Scientist: The target is the plasmid stabilization system protein ParE from Treponema.

Target sequence: MNNFKVSYTKKAEADLDRIYDFVANEYHNLNAAVRLLQQLTKAVDDLSFMADSYHHFQEEPYLSEGIRYFSEGKYSVFYKIIDDTAYVIRIVPGAIDLLKALSEIV

Starting nanobody, numbered sequentially along the chain: QVQLQESGGGLVQAGGSLRLSCAASGSIADARLAGWYRQAPGKEREFVAAIRRSGRLNYADSVKGRFTISRDNAKNTVYLQMNSLKPEDTAVYYCAVLLRYESSKLYWGQGTQVTVSS

Here is the predicted structure of the unmutated complex.
Amino acid sequence: MNNFKVSYTKKAEADLDRIYDFVANEYHNLNAAVRLLQQLTKAVDDLSFMADSYHHFQEEPYLSEGIRYFSEGKYSVFYKIIDDTAYVIRIVPGAIDLLKALSEIV
Amino acid sequence: QVQLQESGGGLVQAGGSLRLSCAASGSIADARLAGWYRQAPGKEREFVAAIRRSGRLNYADSVKGRFTISRDNAKNTVYLQMNSLKPEDTAVYYCAVLLRYESSKLYWGQGTQVTVSS
Repeated sequence: MNNFKVSYTKKAEADLDRIYDFVANEYHNLNAAVRLLQQLTKAVDDLSFMADSYHHFQEEPYLSEGIRYFSEGKYSVFYKIIDDTAYVIRIVPGAIDLLKALSEIV
Repeated sequence: QVQLQESGGGLVQAGGSLRLSCAASGSIADARLAGWYRQAPGKEREFVAAIRRSGRLNYADSVKGRFTISRDNAKNTVYLQMNSLKPEDTAVYYCAVLLRYESSKLYWGQGTQVTVSS
């Protein structure tokens, strides 16, 4: 069993803030926004023992870059493993163009 | 792990002010969210205010313009300044923290009673 450190990039942190703001504003429900934040961060925390278990994203150049992803609720979480650390790169809604979201990282 | 201790509650007349403090046993500078909830008798715990790691603030509609959340990272303390208090603000107020790296659990204090008399 491999254990990984988990780290967020600046862009992934901004993604979480944007998600929180969208839910808080759209639904006028700050409790729901907090619960979603907990749900997403828990799924990311689980990368500490799951990071090598999720699929690689199949489109180049991201496949060659080692980009992996999983879904949590309506969101896709993109990360890569460098040494013993899973770096969370983006957290984006599943309805958005995933290739466009990833291109803003590279 | 973090332990949270609220203080500053009490009895106050309508129109008055109170300042709540929440002392944390460890650093909360990187907490994703630090905030306040409240629970009146027979009701569910409800969100009051939060300060996020980015510095952005959120308030429940019922307290906007009257309550101000702030934090002092050097003292590991979160504050809630409550002005123009109303009897409807009567509740147990709970500090809550969501840490960035140690857990996705929402950590809670034990609560402090705020009673607003008319």

Colleague: Every structure here is computed, and every effect on binding is a model's judgment of the interface rather than a measurement.

Scientist: The first trial is R53→Y, in the nanobody's CDR2. What happens?

Colleague: It is predicted to boost binding greatly, and this design becomes the current lead. The arginine only grazes the target's E13, whereas the tyrosine packs against it. Nearby, binder S54 gains a hydrogen bond to target D17 and binder R56 packs on that aspartate, although binder S104 loses its contacts with target T41 and D45. The ring may seat CDR2 more snugly on this acidic helix.

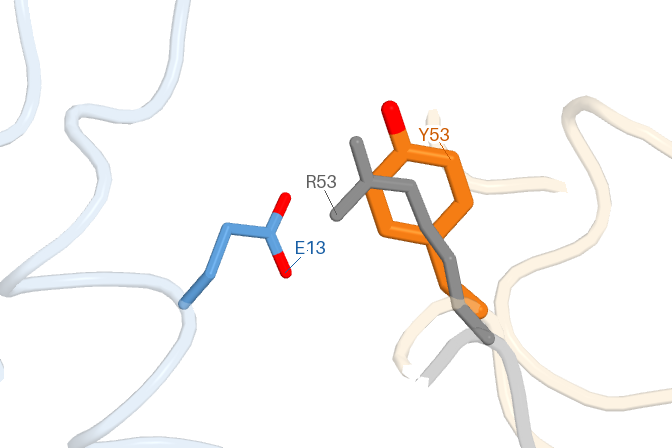
R53→Y beside target E13, with the old side chain in gray, the new one in orange and target residues in blue. Throughout, dashed lines are the polar contacts of just the one model drawn; the text counts only contacts that most of the models share.

Scientist: What about S104→G, in CDR3?

Colleague: The predicted effect is positive, so the glycine joins the current lead. Serine rests against the target's K42; glycine instead hydrogen-bonds through its backbone to target Q38, and binder L106 comes to pack on Q38 too. Binder Y101 and S103 give up some contacts. Removing the side chain probably lets the loop settle closer to this part of the helix.

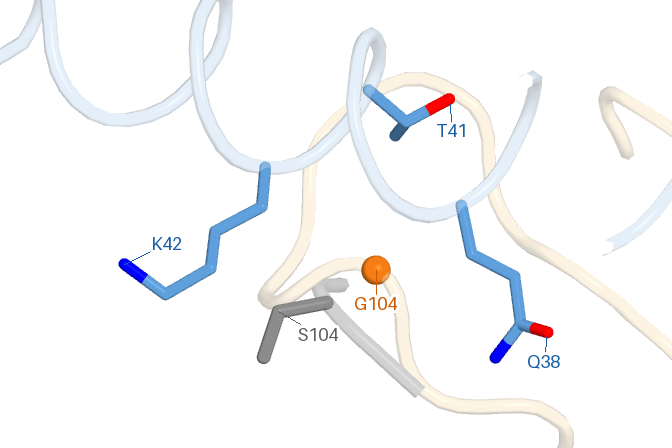
S104→G with target Q38, T41 and K42.

Scientist: And L33→H, in CDR1?

Colleague: That is predicted to diminish binding sharply. Leucine packs on the target's Y20, while histidine only brushes Y20 and V34. Binder F47 also loses target V34, and binder R56 loses target D17. A flat, polar ring seems a poor substitute for leucine on this hydrophobic patch.

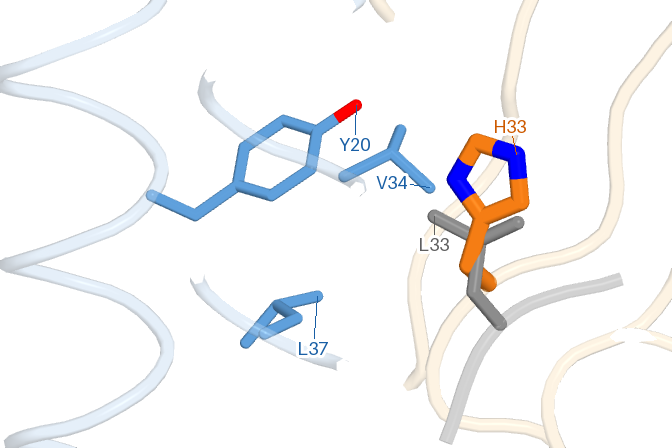
L33→H with target Y20, V34 and L37.

Scientist: How does L98→V fare in CDR3?

Colleague: The predicted effect is strongly negative. Leucine lies against the target's L37 and Q38, but with valine the model finds no reliable binding pose, so there are no new contacts to compare. Valine is shorter and branches next to the backbone, and it may simply fail to reach the helix.

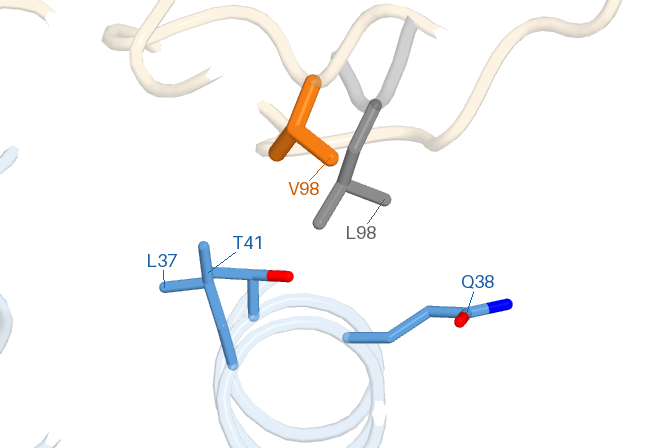
L98→V with target L37, Q38 and T41.

Scientist: Suppose we take Y59→F, in CDR2.

Colleague: Predicted binding is essentially unchanged, and the current lead keeps its tyrosine. Either ring makes only glancing contact with the target's L30, so the hydroxyl appears to contribute little at this edge of the interface.

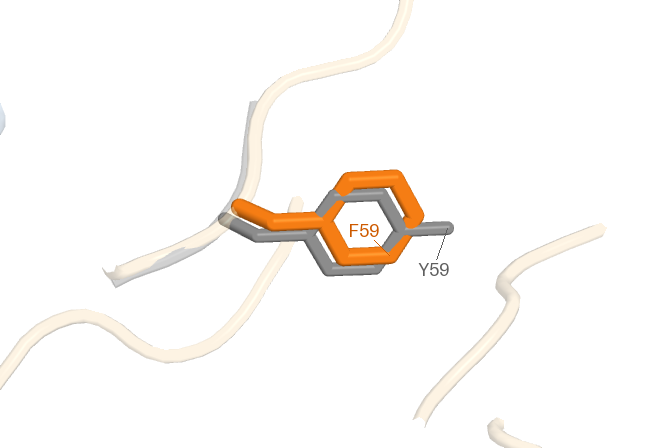
Y59→F, with no target residue close enough to be drawn.

Scientist: What does R56→K do in the same loop?

Colleague: Its predicted effect is neutral, and arginine stays. Arginine packs on the target's D17 and forms salt bridges with D17 and D21, while lysine keeps only the bridge to D21. That suggests a positive charge reaching D21 is enough at this position.

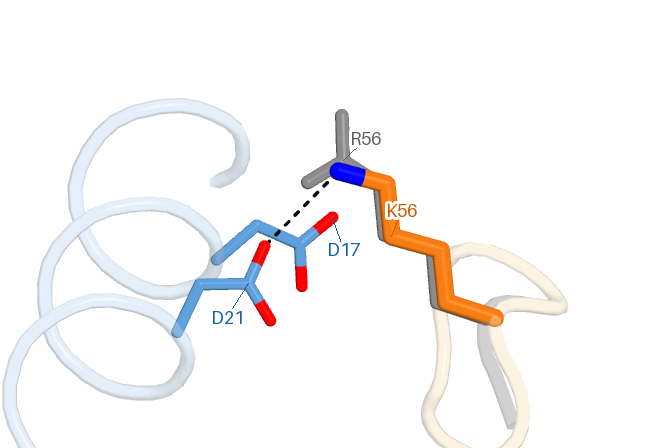
R56→K with target D17 and D21.

Scientist: Back at position 53, what about Y53→F?

Colleague: No real change in binding is predicted, so tyrosine remains. Phenylalanine packs on the target's E13 just as tyrosine does. The advantage over the original arginine therefore seems to come from the aromatic ring, with the hydroxyl dispensable.

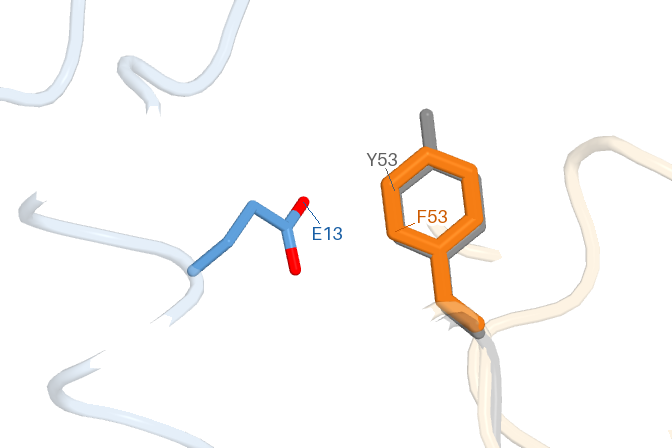
Y53→F beside target E13.

Scientist: And its neighbor, with S54→N?

Colleague: This replacement is predicted to diminish binding substantially. Serine hydrogen-bonds to the target's D17, but asparagine hardly meets it. Binder Y53 also comes off target E13, and binder R56 off D17. Asparagine can donate hydrogen bonds too, so the likely trouble is its size and geometry, which may unsettle the surrounding loop.

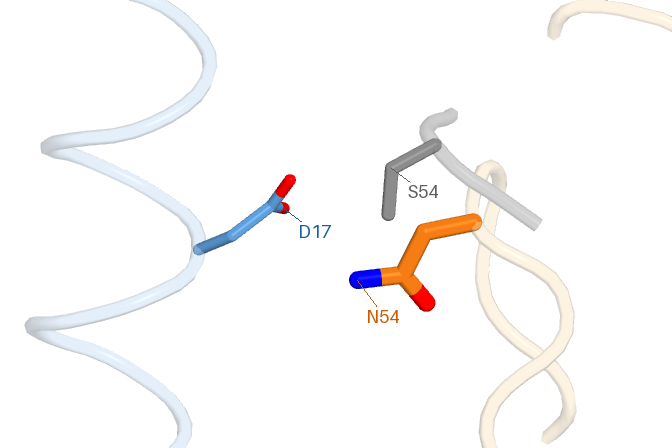
S54→N beside target D17.

Scientist: What comes of G104→D, in CDR3?

Colleague: The predicted effect is negative. Aspartate packs on the target's K42, much as the original serine does, but the backbone hydrogen bond to target Q38 disappears, as does binder L106's packing there. Even with a lysine nearby, the acid forms no salt bridge. A side chain here seems to pull the loop out of the arrangement glycine allows.

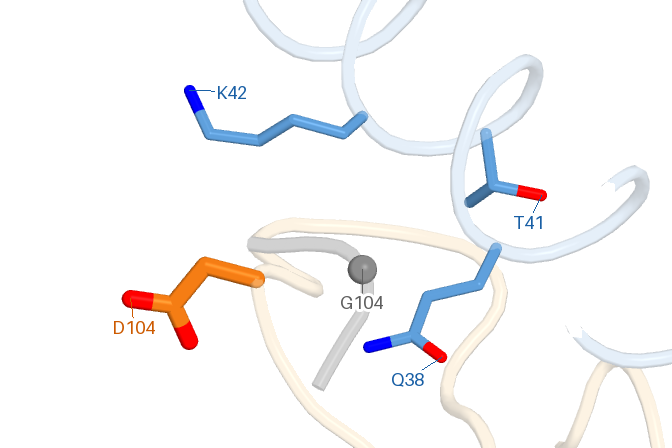
G104→D with target Q38, T41 and K42.

Scientist: How about L33→V/R56→K/S103→Y/G104→Y, across all three CDRs?

Colleague: Together they are predicted to diminish binding severely. In the current lead, L33 packs on target Y20, R56 pairs with target D17 and D21, S103 skims target K42 and D45, and G104 bonds to target Q38. The variant has no dependable pose to compare. R56→K is neutral alone in the predictions, so the shorter valine or the bulky tyrosines are likelier causes, but this trial cannot separate them.

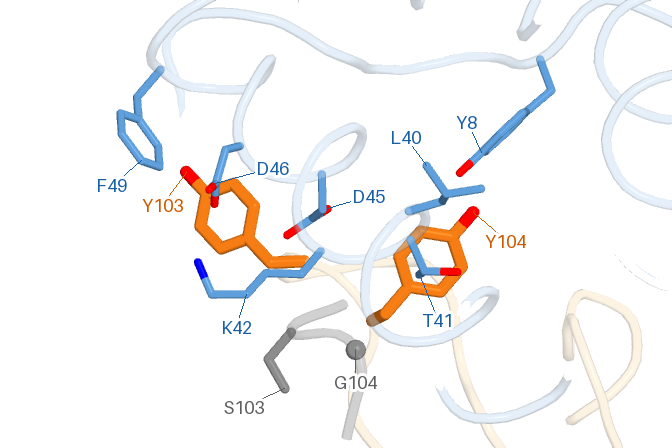
S103→Y/G104→Y, with the variant laid onto the earlier design's pose, near target Y8, T41, K42 and D45.

Scientist: What if position 98 gets a larger residue, L98→F?

Colleague: A large drop in binding is predicted. Phenylalanine keeps leucine's contacts with the target's L37 and Q38 and adds T41. However, binder R32 loses target L37, Y53 loses target E13, and R56 no longer packs on target D17. The ring may wedge the other loops away. Taken with the valine result, this suggests a site closely fitted to leucine.

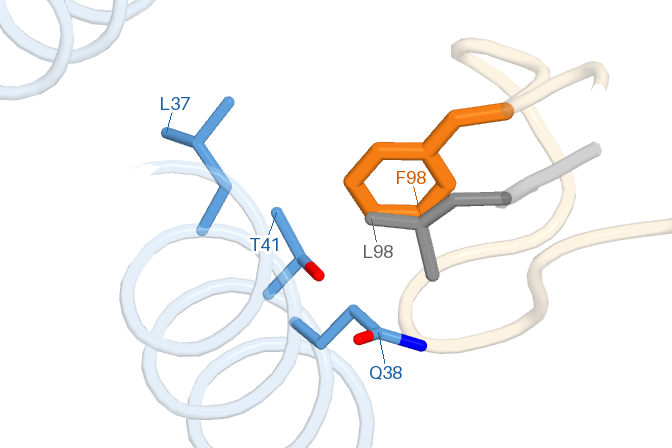
L98→F with target L37, Q38 and T41.

Scientist: And L106→T, toward the end of CDR3?

Colleague: It is predicted to diminish binding. Leucine packs on the target's V34 and Q38, and threonine trades that for a hydrogen bond to Q38. Binder G104 loses its own bond to Q38, while binder S103 gains one to target D45. The new polar contacts apparently do not repay the lost packing and the rearranged loop.

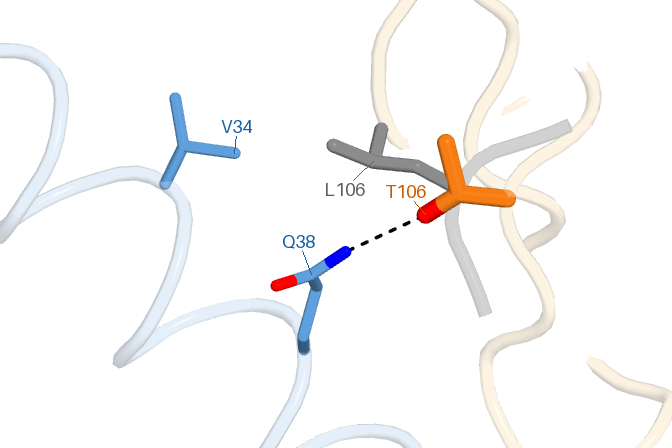
L106→T with target V34 and Q38.

Scientist: Where does R100→K, also in CDR3, leave us?

Colleague: With a markedly negative predicted effect. Lysine preserves arginine's salt bridge to the target's E13 and adds packing on target Y8, so the local contacts do not explain it. Farther off, binder R56 loses target D17 and binder L106 loses target V34. Arginine's broad, flat head may help hold the pose in a way charge alone cannot.

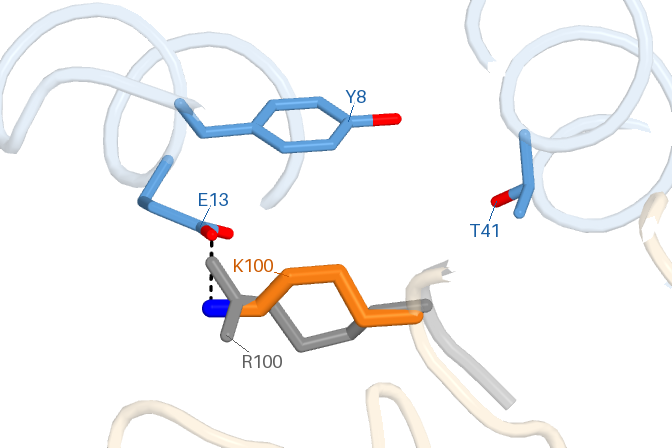
R100→K with target Y8, E13 and T41.

Scientist: What does G104→I give?

Colleague: Binding is predicted to fall steeply. Isoleucine retains the backbone hydrogen bond to the target's Q38 and packs on L37, Q38 and T41, but the whole pose shifts. Binder R32 loses target L37, F47 loses target V34, and R52 loses its bond to the backbone of target D17. Making room for the side chain seems to cost contacts across the interface.

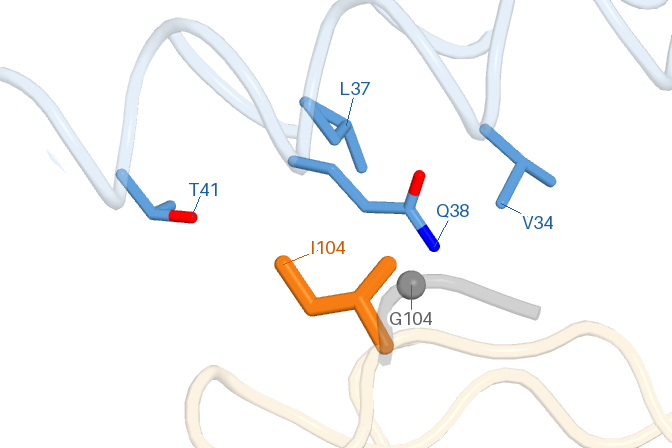
G104→I, with the old binder laid onto the new pose, near target V34, L37, Q38 and T41.

Scientist: And R56→Y, in CDR2?

Colleague: Here the predicted effect is heavily negative. Arginine's salt bridges with the target's D17 and D21 vanish, and tyrosine finds no lasting contact in their place. Since lysine is tolerated, the missing positive charge is the most plausible reason.

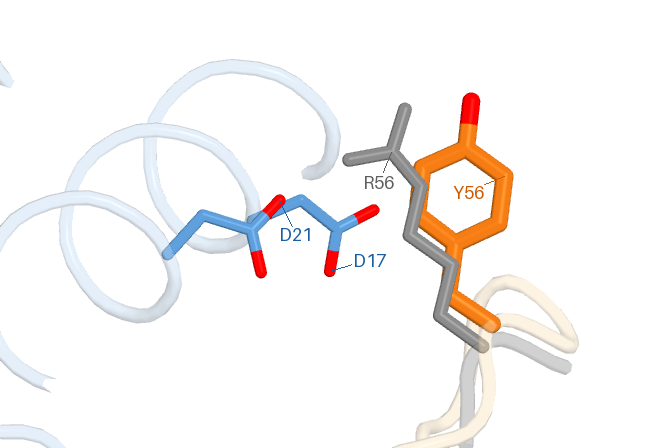
R56→Y with target D17 and D21.

Scientist: What happens with R32→N/L99→F/Y101→F/S103→G, in CDR1 and CDR3?

Colleague: The combination is predicted to boost binding, and all four replacements enter the current lead. N32 gives up arginine's salt bridge to target E13, but hydrogen-bonds to target Y8 and T41 and still packs on L37. F99, like the leucine, only skims target T41. F101 keeps the packing on target V6 and Y8 and adds D45, while G103 makes a backbone hydrogen bond to D45, which the serine hardly reaches.

Elsewhere, binder L33, L98 and R100 gain packing on target L37, T41 and Y8 respectively, and binder L106 loses target V34. The loops seem to fit more closely between the target's strand and helix, though no single replacement can take the credit.

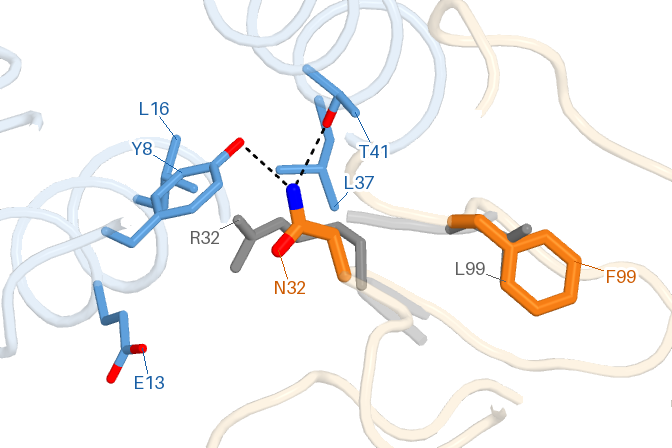
R32→N/L99→F with target Y8, E13, L16, L37 and T41.

Scientist: How does R52→Y turn out in CDR2?

Colleague: It is predicted to diminish binding greatly. Arginine forms salt bridges with the target's D17 and D21, hydrogen-bonds to the D17 backbone and packs on Y20. Tyrosine keeps only the Y20 packing, and binder L33 and N58 both lose that residue. Arginine probably serves as an anchor, matching the acids while positioning its neighbors.

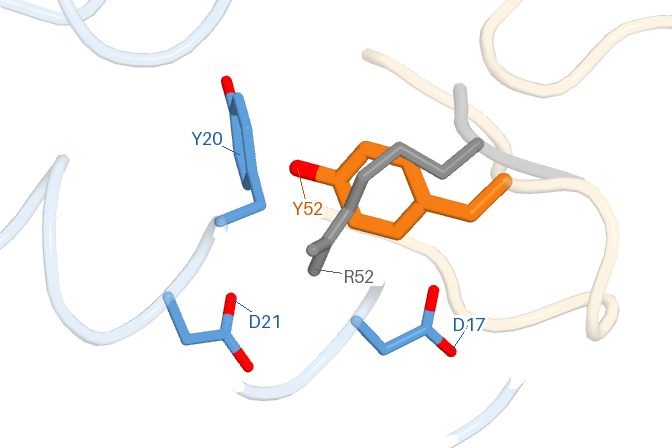
R52→Y with target D17, Y20 and D21.

Scientist: And N58→W, along the same loop?

Colleague: The predicted effect on binding is negative. Asparagine packs on the target's Y20 and L30. Tryptophan keeps Y20 and exchanges L30 for packing and a hydrogen bond with D21. Binder R52 gains contacts with target E13 but loses Y20 and the D17 backbone, and binder N32 loses its bond to target Y8. The large ring may crowd R52 out of position.

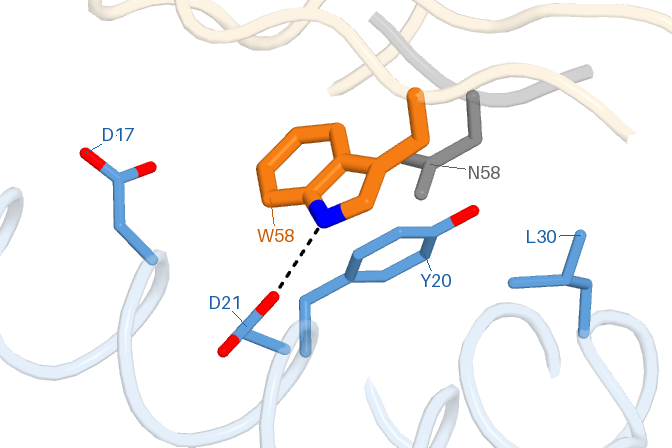
N58→W with target D17, Y20, D21 and L30.

Scientist: What about N32→Q, in CDR1?

Colleague: Predicted binding stays about level, and asparagine is retained. Both amides hydrogen-bond to the target's Y8 and T41 and pack on L37, so the site appears to have room for the extra methylene.

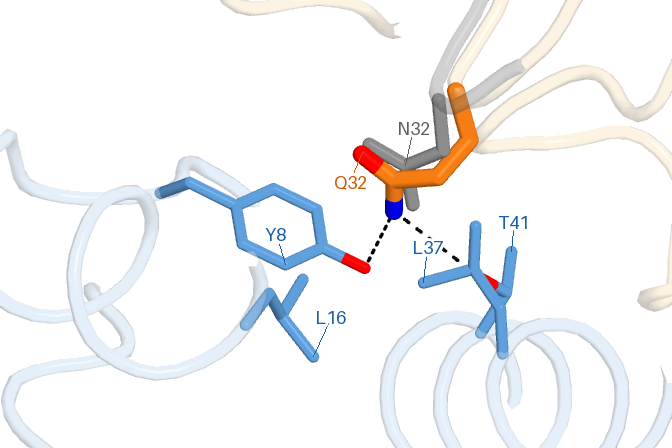
N32→Q with target Y8, L16, L37 and T41.

Scientist: Which design comes out best overall?

Colleague: The current lead, carrying R32→N/R53→Y/L99→F/Y101→F/S103→G/S104→G. It is predicted to bind far better than the starting nanobody, and its modelled interface is confident.

Final sequence: QVQLQESGGGLVQAGGSLRLSCAASGSIADANLAGWYRQAPGKEREFVAAIRYSGRLNYADSVKGRFTISRDNAKNTVYLQMNSLKPEDTAVYYCAVLFRFEGGKLYWGQGTQVTVSS

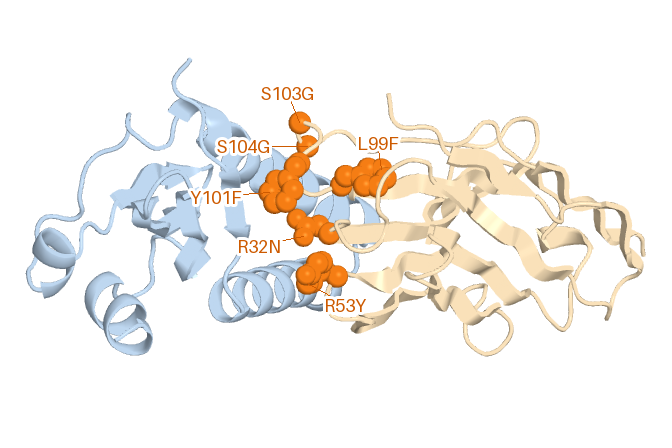
The whole final complex, with the target in pale blue, the binder in pale orange and the side chains that differ from the start as orange spheres.

Scientist: So what does this target want from a binder?

Colleague: Against the target's acidic E13, D17 and D21, the predictions favor arginine at binder positions 52 and 100, arginine or lysine at 56, an aromatic ring at 53 and a small serine at 54. Against the largely hydrophobic surface of target Y20, L30, V34, L37 and Q38, they favor leucine at binder positions 33 and 98, with leucine also preferred to threonine at 106. Binder N58 and the framework residue F47 pack here too, though F47 is never varied.

Glycine is favored at binder position 104, where the backbone meets target Q38. An amide at 32, phenylalanine at 101 and glycine at 103 suit the region around target Y8, T41 and D45, but their benefit is predicted only as a group, together with F99.

The predictions argue against swapping the positive charges at binder positions 52 and 56 for tyrosine, using lysine at 100, putting histidine at 33, resizing 98, or adding bulk at 54, 58 or 104. A larger side chain can gain contacts of its own and still lower predicted binding when its neighbors lose theirs.